# Editing a nanobody against SecB

The target is the preprotein translocase subunit SecB from Flavobacteriales, possibly one domain of it.

Target sequence: MENKAAFSLEKYFFSKVDINLENRKSNDLGISFEPSGVFLSDSSSYELKFIFKADTEGGEIPFVAIECVATFKFENVNDIEEIPTYFYRNSIAIIFPYMRAFISTVTLQANIPPVILPTMNLSSLEKPLRENTTQI

Starting nanobody, numbered sequentially along the chain: QVQLVESGGGLVRPGGSLRLSCAASGSTDYILVMGWYRQAPGKQRELVARIGKSGSTKYADSVKGRFTISRDNAKNAVYLQMNSLKPEDTAVYYCNARKIYIIREDYWGQGTQVTVSS

Backbone model:
Amino acid sequence: MENKAAFSLEKYFFSKVDINLENRKSNDLGISFEPSGVFLSDSSSYELKFIFKADTEGGEIPFVAIECVATFKFENVNDIEEIPTYFYRNSIAIIFPYMRAFISTVTLQANIPPVILPTMNLSSLEKPLRENTTQI
Amino acid sequence: QVQLVESGGGLVRPGGSLRLSCAASGSTDYILVMGWYRQAPGKQRELVARIGKSGSTKYADSVKGRFTISRDNAKNAVYLQMNSLKPEDTAVYYCNARKIYIIREDYWGQGTQVTVSS
Repeated sequence: MENKAAFSLEKYFFSKVDINLENRKSNDLGISFEPSGVFLSDSSSYELKFIFKADTEGGEIPFVAIECVATFKFENVNDIEEIPTYFYRNSIAIIFPYMRAFISTVTLQANIPPVILPTMNLSSLEKPLRENTTQI
Repeated sequence: QVQLVESGGGLVRPGGSLRLSCAASGSTDYILVMGWYRQAPGKQRELVARIGKSGSTKYADSVKGRFTISRDNAKNAVYLQMNSLKPEDTAVYYCNARKIYIIREDYWGQGTQVTVSS
């Protein structure tokens, strides 16, 4: 008898990249992430949307915005309430290295001072992701 | 996790001046923007002025030339000098601090009443 809520990353891609240098107004750089997700009960899959933003105005106008979409598959989850709590933290931890590498690559290729993210503890994103998860 | 305490509100005649103060305490790391918003009865809260850690500023059009925002980073304090006050400036003024690190968090003071009447 085995009751494991195993999951794996099936695929990911960067769906949106927006760099607008007009919005870089100062040296005060804020970085933030906006996670959300959709659980697809028919296929026992989860679609993570993970958005990075960098801005200088502390407002709604980032100078860098990058969206990643990642698909995870579950073995033993058929309903959103069966998703183990550790998935929300672990899915972000799985995707973050790819997001970090992409951010530095894209900003470097835009020939601006690259945005290089430090080592970060992203555990604070678990609750926002869980709260912004829906089922279809 | 961030507490904001405003002071300096009150009653003033048109053309008068007031100086609002706000001090932040608690977990003040990564507070990149501080500012003032106001809300008059029956209206939505609106930006009055904000100031970044480097001193960059933004003002609502209705207060440009009359209000000046300043910030003391060592004290985690923000100030609003309000000159040439008009009856339409009457509102509750709220201090705001915005932390931008991993998530965006806005912290608010309890508000201070400014009343401009003849």

Every structure and every binding effect described here was computed, and none was measured.

## 1. I102→Q

The first mutant carried I102→Q, in CDR3, and was predicted to destabilize the complex. In the starting design, our first reference, I102 packed on the target's M120, L122 and L125, while its backbone paired with target I31 and F33. Q102 kept the backbone pairing and the M120 contact, and its side chain gained hydrogen bonds to S124 and to the backbone of N121. It lost L122 and L125, and the neighboring Y101 lost M120. A likely reason is that a polar side chain suits this greasy patch poorly. The reference kept I102.

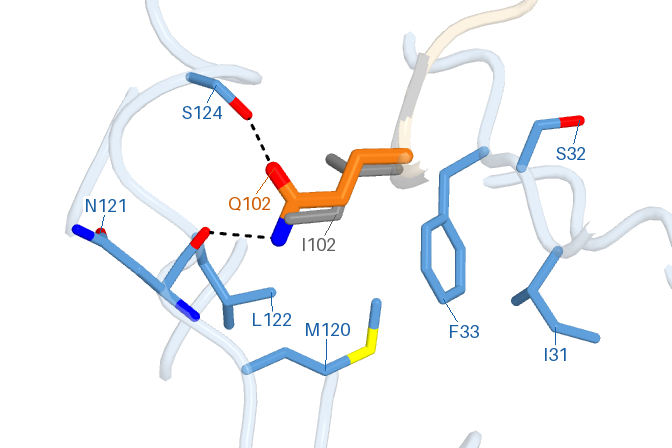
Close-up of I102→Q, with the old side chain in gray, the new one in orange, and target residues including M120, L122 and S124 in blue. Here and below, any dashes link polar atoms that lie close in one sampled model; only those that persist from model to model count as bonds in the text.

## 2. Y101→V

Next door in CDR3, Y101→V was predicted to destabilize the complex strongly. The reference tyrosine packed on the target's M120. The valine could not be placed with any confidence, so its contacts are unknown. Valine is much smaller than tyrosine, and it perhaps could not cover M120 as well. Y101 stayed.

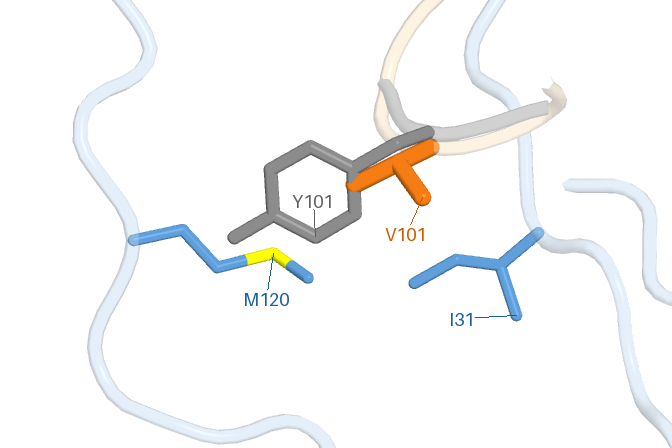
Close-up of Y101→V, with target residues I31 and M120.

## 3. V33→L/I102→V

This mutant paired V33→L in CDR1 with I102→V in CDR3, and it was predicted to stabilize the complex. V33 had only grazed the target's E57 and G58, and L33 did little more, grazing G58. V102 kept its backbone bonds to target I31 and F33 and its packing on L122 and L125, but gave up M120. Around them, the binder's L32 now packed on target L29, and the backbones of I100 and Y101 both bonded to that of target I31. Those new contacts may account for the gain, though the pair doesn't show which edit mattered. Both edits entered the reference.

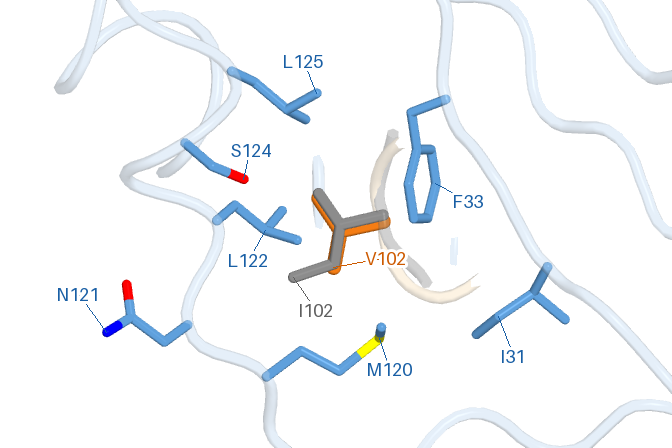
Close-up of I102→V, with target residues including I31, F33, L122 and L125.

## 4. Y101→L

Back at position 101, Y101→L was predicted to leave the stability of the complex about unchanged. In the new reference, Y101 packed on the target's I31 and M120 and shared a backbone bond with I31. L101 held on to M120 but lost both links to I31, while the binder's V102 picked up a contact with M120. Leucine is nonpolar and longer than valine, which may be why it could still serve here. With no gain to carry forward, the reference kept Y101.

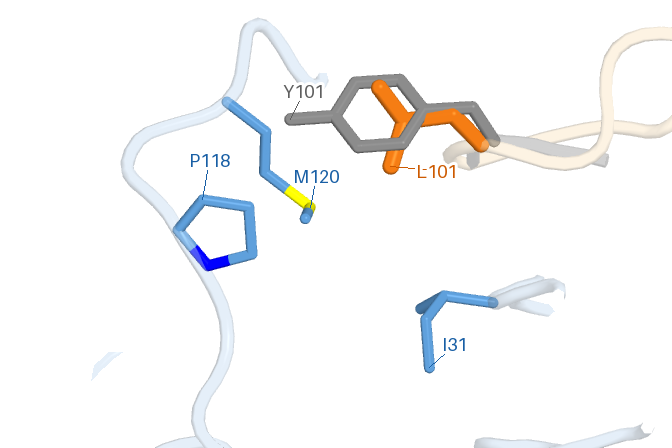
Close-up of Y101→L, with target residues I31, P118 and M120.

## 5. S54→E/G55→V

Two neighbors in CDR2 changed together, S54→E and G55→V, and the mutant was predicted to destabilize the complex. S54 had bonded to the target's D28 through both its backbone and its side chain, while G55 only brushed D28. E54 moved over to target E57, packing on it and bonding through its backbone, with its negative charge near those of D28 and E57. Like charges repel, which plausibly hurt. V55 merely touched E57, and the separate effects can't be told apart. Neither edit was kept.

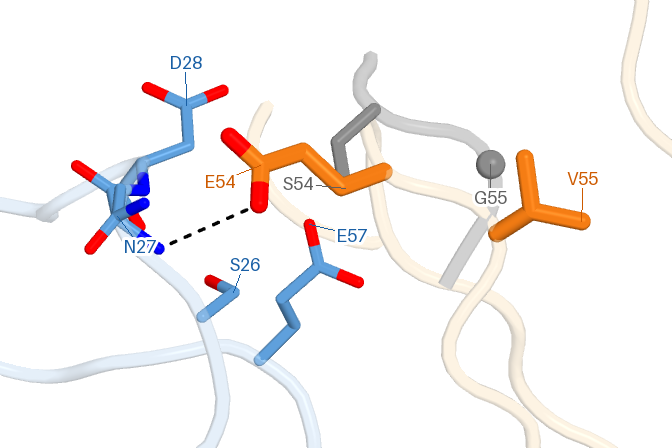
Close-up of S54→E/G55→V, with target residues S26, N27, D28 and E57.

## 6. Y101→N

Y101→N gave a mutant predicted to destabilize the complex strongly. The tyrosine's packing on target I31 and M120 disappeared, along with its backbone bond to I31, and N101 just grazed I31. The whole binder also shifted, and the binder's K53 and S54 lost their bonds to target D28. Asparagine is small and polar, so it probably made a poor partner for M120. The reference still had Y101.

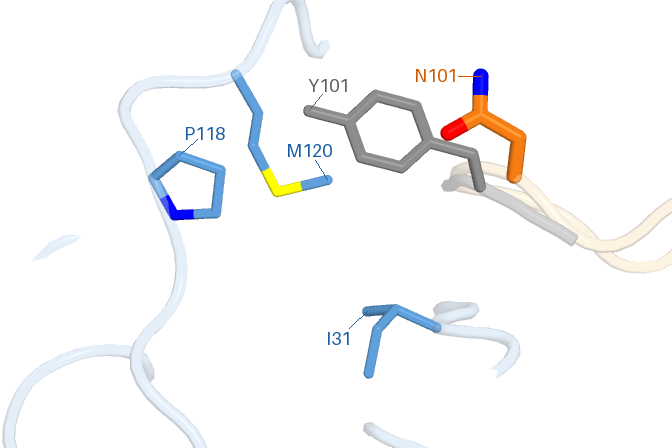
Close-up of Y101→N, with target residues I31, P118 and M120.

## 7. L32→R/S54→Y

Here L32→R in CDR1 was combined with S54→Y in CDR2, and the prediction was a strongly destabilized complex. L32 had packed on the target's D28 and L29, and S54 had bonded to D28. Neither new side chain settled into a confident position, so the contacts can't explain the loss or divide it between the two. One possibility is that charged R32 was a poor match for the nonpolar L29. Both edits were dropped.

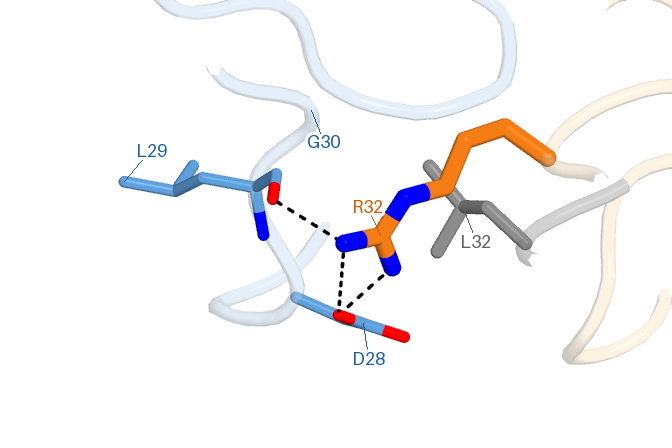
Close-up of L32→R, with target residues D28, L29 and G30.

## 8. R104→L

R104→L, in CDR3, was predicted to stabilize the complex. The arginine had been salt-bridged to target D55 and E60 in the starting design, but in the current reference it only skimmed G58 and G59. L104 skimmed the same two glycines, so its own contacts don't explain the gain. The differences lay in CDR2: the binder's S54 packed on target N27, S56 bonded to D28, and K58 formed a salt bridge with E60. How the edit led to them is unclear. L104 joined the reference.

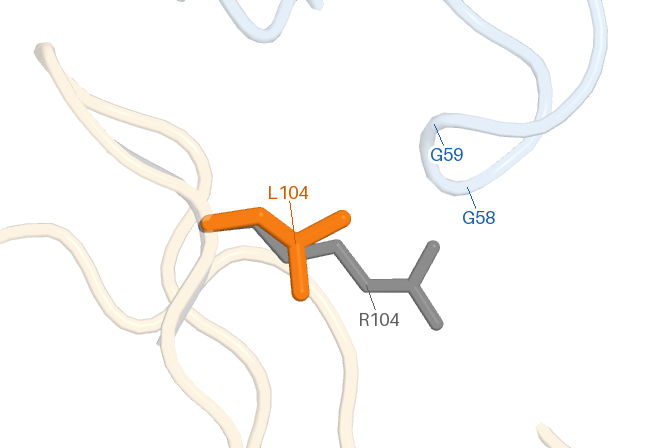
Close-up of R104→L, with target residues G58 and G59.

## 9. L33→V

L33→V put the original CDR1 residue back into the newer background, and it was predicted to destabilize the complex. L33 had packed on the target's G58, which the shorter V33 barely reached. Contacts from the binder's L32 to target L29, S54 to N27 and S56 to D28 went too. Because this edit stood alone, it is evidence that leucine itself helps at position 33. The reference kept it.

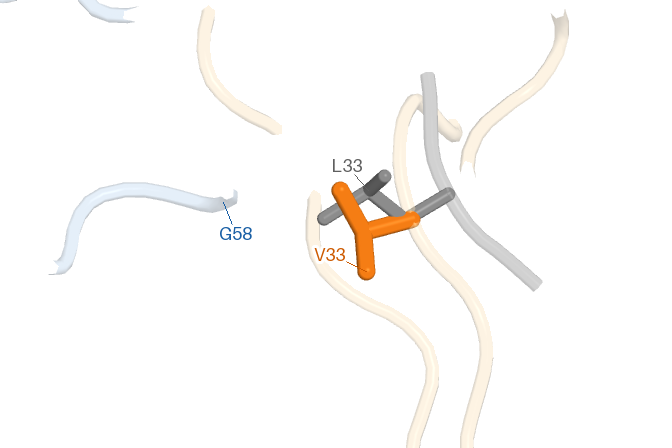
Close-up of L33→V, with target residue G58.

## 10. V102→L

In CDR3, V102→L was predicted to destabilize the complex. The backbone bonds to target I31 and F33 survived, but the side chain turned from L122 and L125 to F33 and M120. Q102 had also lost L122 and L125, so contact with those two leucines may be what this position needs. The binder's S56 also lost its bond to target D28. V102 remained.

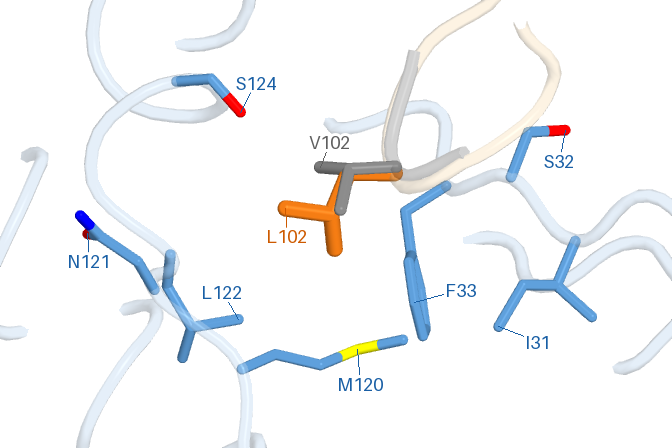
Close-up of V102→L, with target residues including F33, M120 and L122.

## 11. I100→S/L104→D

Two CDR3 edits, I100→S and L104→D, came together in a mutant predicted to destabilize the complex strongly. I100 had packed on the target's G30 and G58. S100 kept G30 and the backbone bond to I31 but lost G58. D104 placed a negative charge near target D55, also negative, and that repulsion is a plausible cost. The binder's R50 gained a salt bridge with target E57, evidently without making up the difference. The blame can't be divided, and the reference was unchanged.

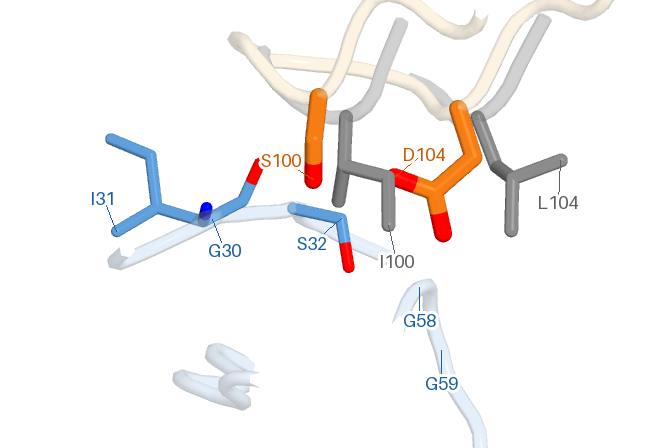
Close-up of I100→S/L104→D, with target residues including G30, I31, G58 and G59.

## 12. L33→I

L33→I was predicted to destabilize the complex strongly, which is surprising for so modest an edit. I33 packed on the target's G58, as L33 had, and on E57 as well. The losses came nearby: the binder's L32 left target L29, K53 lost its backbone bond to D28, and S54 left N27. Isoleucine and valine both branch right beside the backbone, whereas leucine branches farther out, and that difference in shape may matter here. L33 held its place.

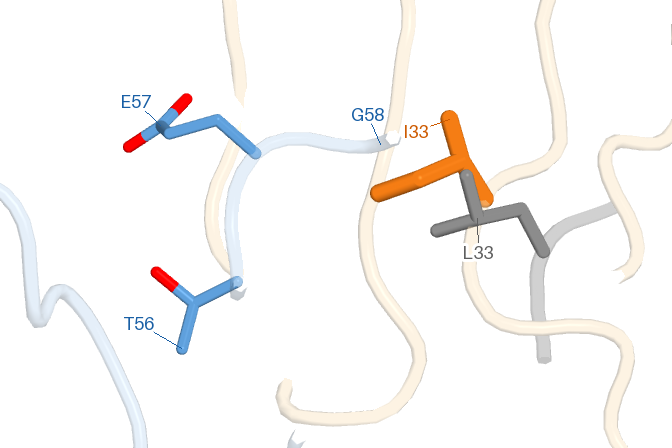
Close-up of L33→I, with target residues T56, E57 and G58.

## 13. R50→K/S54→D

This CDR2 pair, R50→K and S54→D, was predicted to destabilize the complex strongly. R50 had bonded to the backbone of target E57 and formed a salt bridge with E60; K50 kept only the salt bridge. D54 lost the serine's bonds to target D28 and its packing on N27. Putting one acid near another probably didn't help. The binder's K58 also lost its salt bridge with target E60. Neither edit was carried forward, and the pair alone couldn't separate their effects.

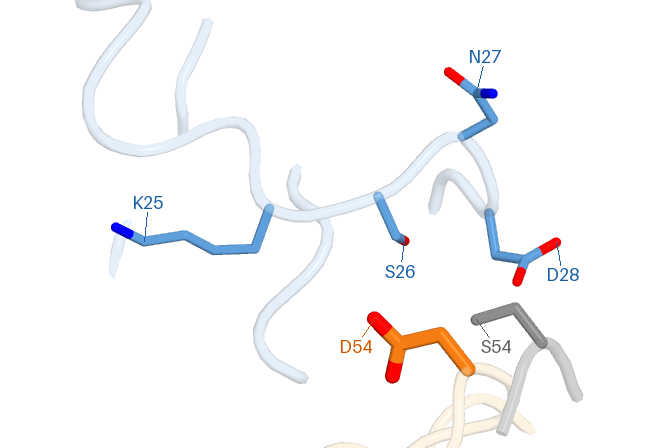
Close-up of S54→D, with target residues K25, S26, N27 and D28.

## 14. R50→K

Now R50→K was made by itself, and it too was predicted to destabilize the complex strongly. This time K50 had no steady contact with the target at all, losing both E57 and E60. Lysine keeps the positive charge but has fewer groups for hydrogen bonding than arginine, a plausible reason for the loss. The binder's S54, S56 and K58 lost target contacts as well. R50 stayed.

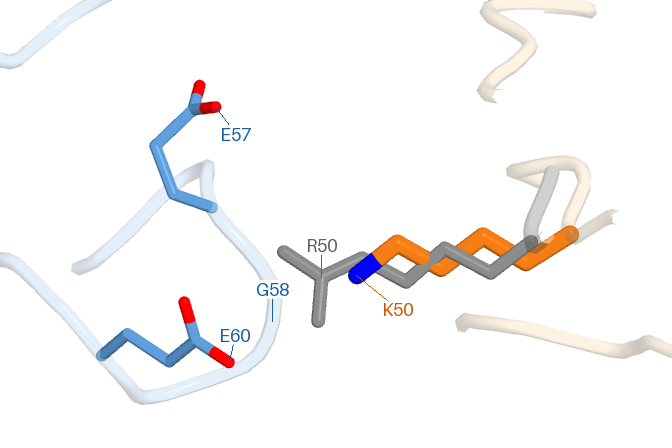
Close-up of R50→K, with target residues E57, G58 and E60.

## 15. K53→H/Y101→S

K53→H in CDR2 and Y101→S in CDR3 made a mutant predicted to destabilize the complex strongly. H53 kept the backbone bond to target D28 that K53 had made. S101, by contrast, lost M120 and the backbone bond to I31, and only grazed I31. Serine is probably too small to replace tyrosine's packing, although the pairing leaves the histidine's share unknown. The reference kept both original residues.

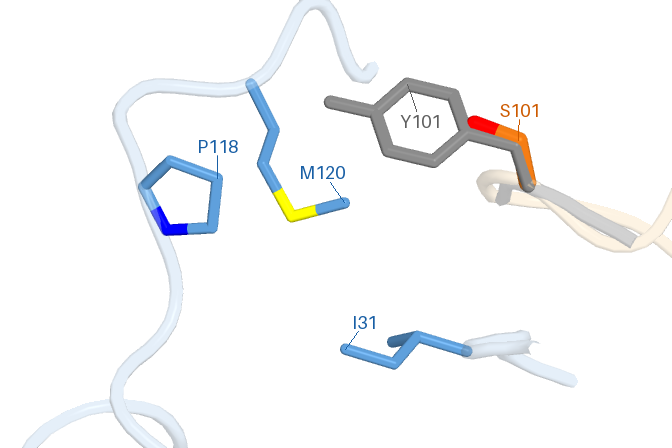
Close-up of Y101→S, with target residues I31, P118 and M120.

## 16. G52→H

G52→H, in CDR2, was predicted to destabilize the complex, even though it added contacts. G52 had barely met the target's D28. H52 packed on target T56 and E57 and bonded to their backbones. Meanwhile the backbones of the binder's K53 and S54 lost their bonds to target D28, and S54 left N27. The bulkier side chain may have pushed the loop out of place. G52 was retained.

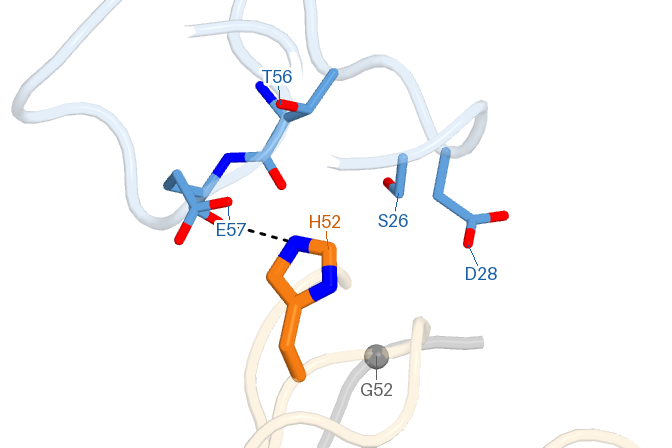
Close-up of G52→H, with target residues S26, D28, T56 and E57.

## 17. S54→F

S54→F, also in CDR2, was predicted to stabilize the complex. The serine's side-chain bond to target D28 was gone, but F54 kept the backbone bond and packed on both N27 and D28. The backbones of the binder's G55 and S56 now bonded to D28 too. Phenylalanine's larger surface probably gave this loop a better hold. F54 entered the reference.

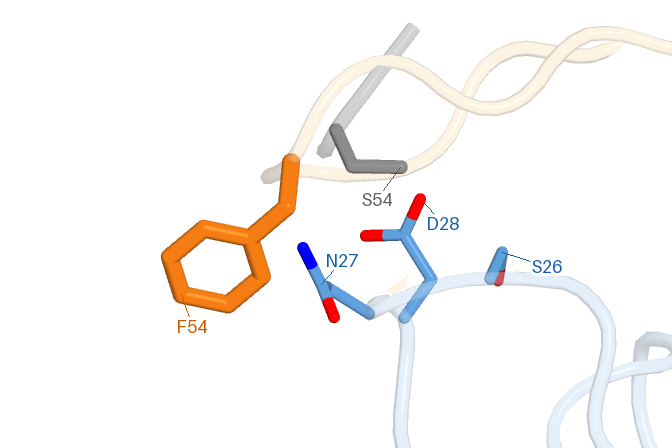
Close-up of S54→F, with target residues S26, N27 and D28.

## The final design

The best design overall carried V33→L, S54→F, I102→V and R104→L. Compared with the starting nanobody, it was predicted to stabilize the complex strongly, with a confidently modelled interface.

Final nanobody: QVQLVESGGGLVRPGGSLRLSCAASGSTDYILLMGWYRQAPGKQRELVARIGKFGSTKYADSVKGRFTISRDNAKNAVYLQMNSLKPEDTAVYYCNARKIYVILEDYWGQGTQVTVSS

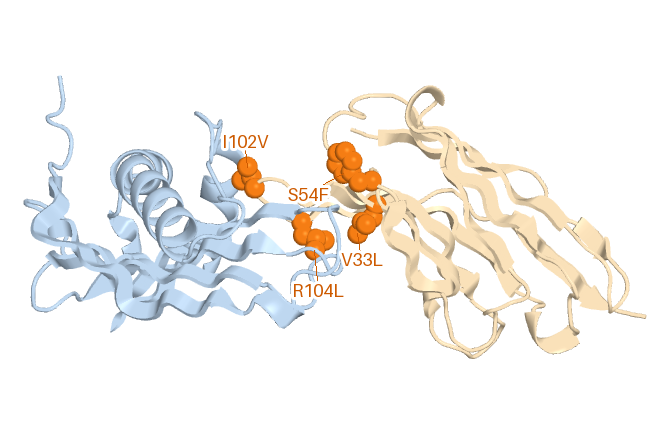
The whole final complex, with the target in pale blue, the binder in pale orange, and the side chains that differ from the start as orange spheres.

## What this target wants from a binder

The predictions favor a CDR3 that pairs its backbone with target I31 and F33 and sets nonpolar side chains against the surface beside them. At binder position 102, they favor valine, which reaches L122 and L125; glutamine and leucine both lost that contact. Position 101 wants a side chain large enough to cover M120. Tyrosine and leucine were predicted to be about equal, while valine, asparagine and serine went with large losses, serine only alongside a second edit.

In CDR1, leucine is favored at position 33 over both valine and isoleucine. L32 packs on D28 and L29, and arginine there fared badly, though only in a pair.

In CDR2, R50 looks hard to replace, since even lysine cost a great deal. It faces E57 and E60, and K58 adds a second positive charge near E60. Position 54 favors phenylalanine, with the loop's backbone bonded to D28. Glycine is the better choice at 52, where histidine's extra contacts didn't pay.

The main thing to avoid is more negative charge near D28, D55 and E57. Acidic residues at positions 54 and 104 all accompanied losses, but always with another edit, so that advice is likely rather than settled. Leucine was favored over arginine at 104 for reasons the contacts don't reveal. The broader lesson is to judge an edit by what the whole loop keeps, as well as by what the new side chain touches.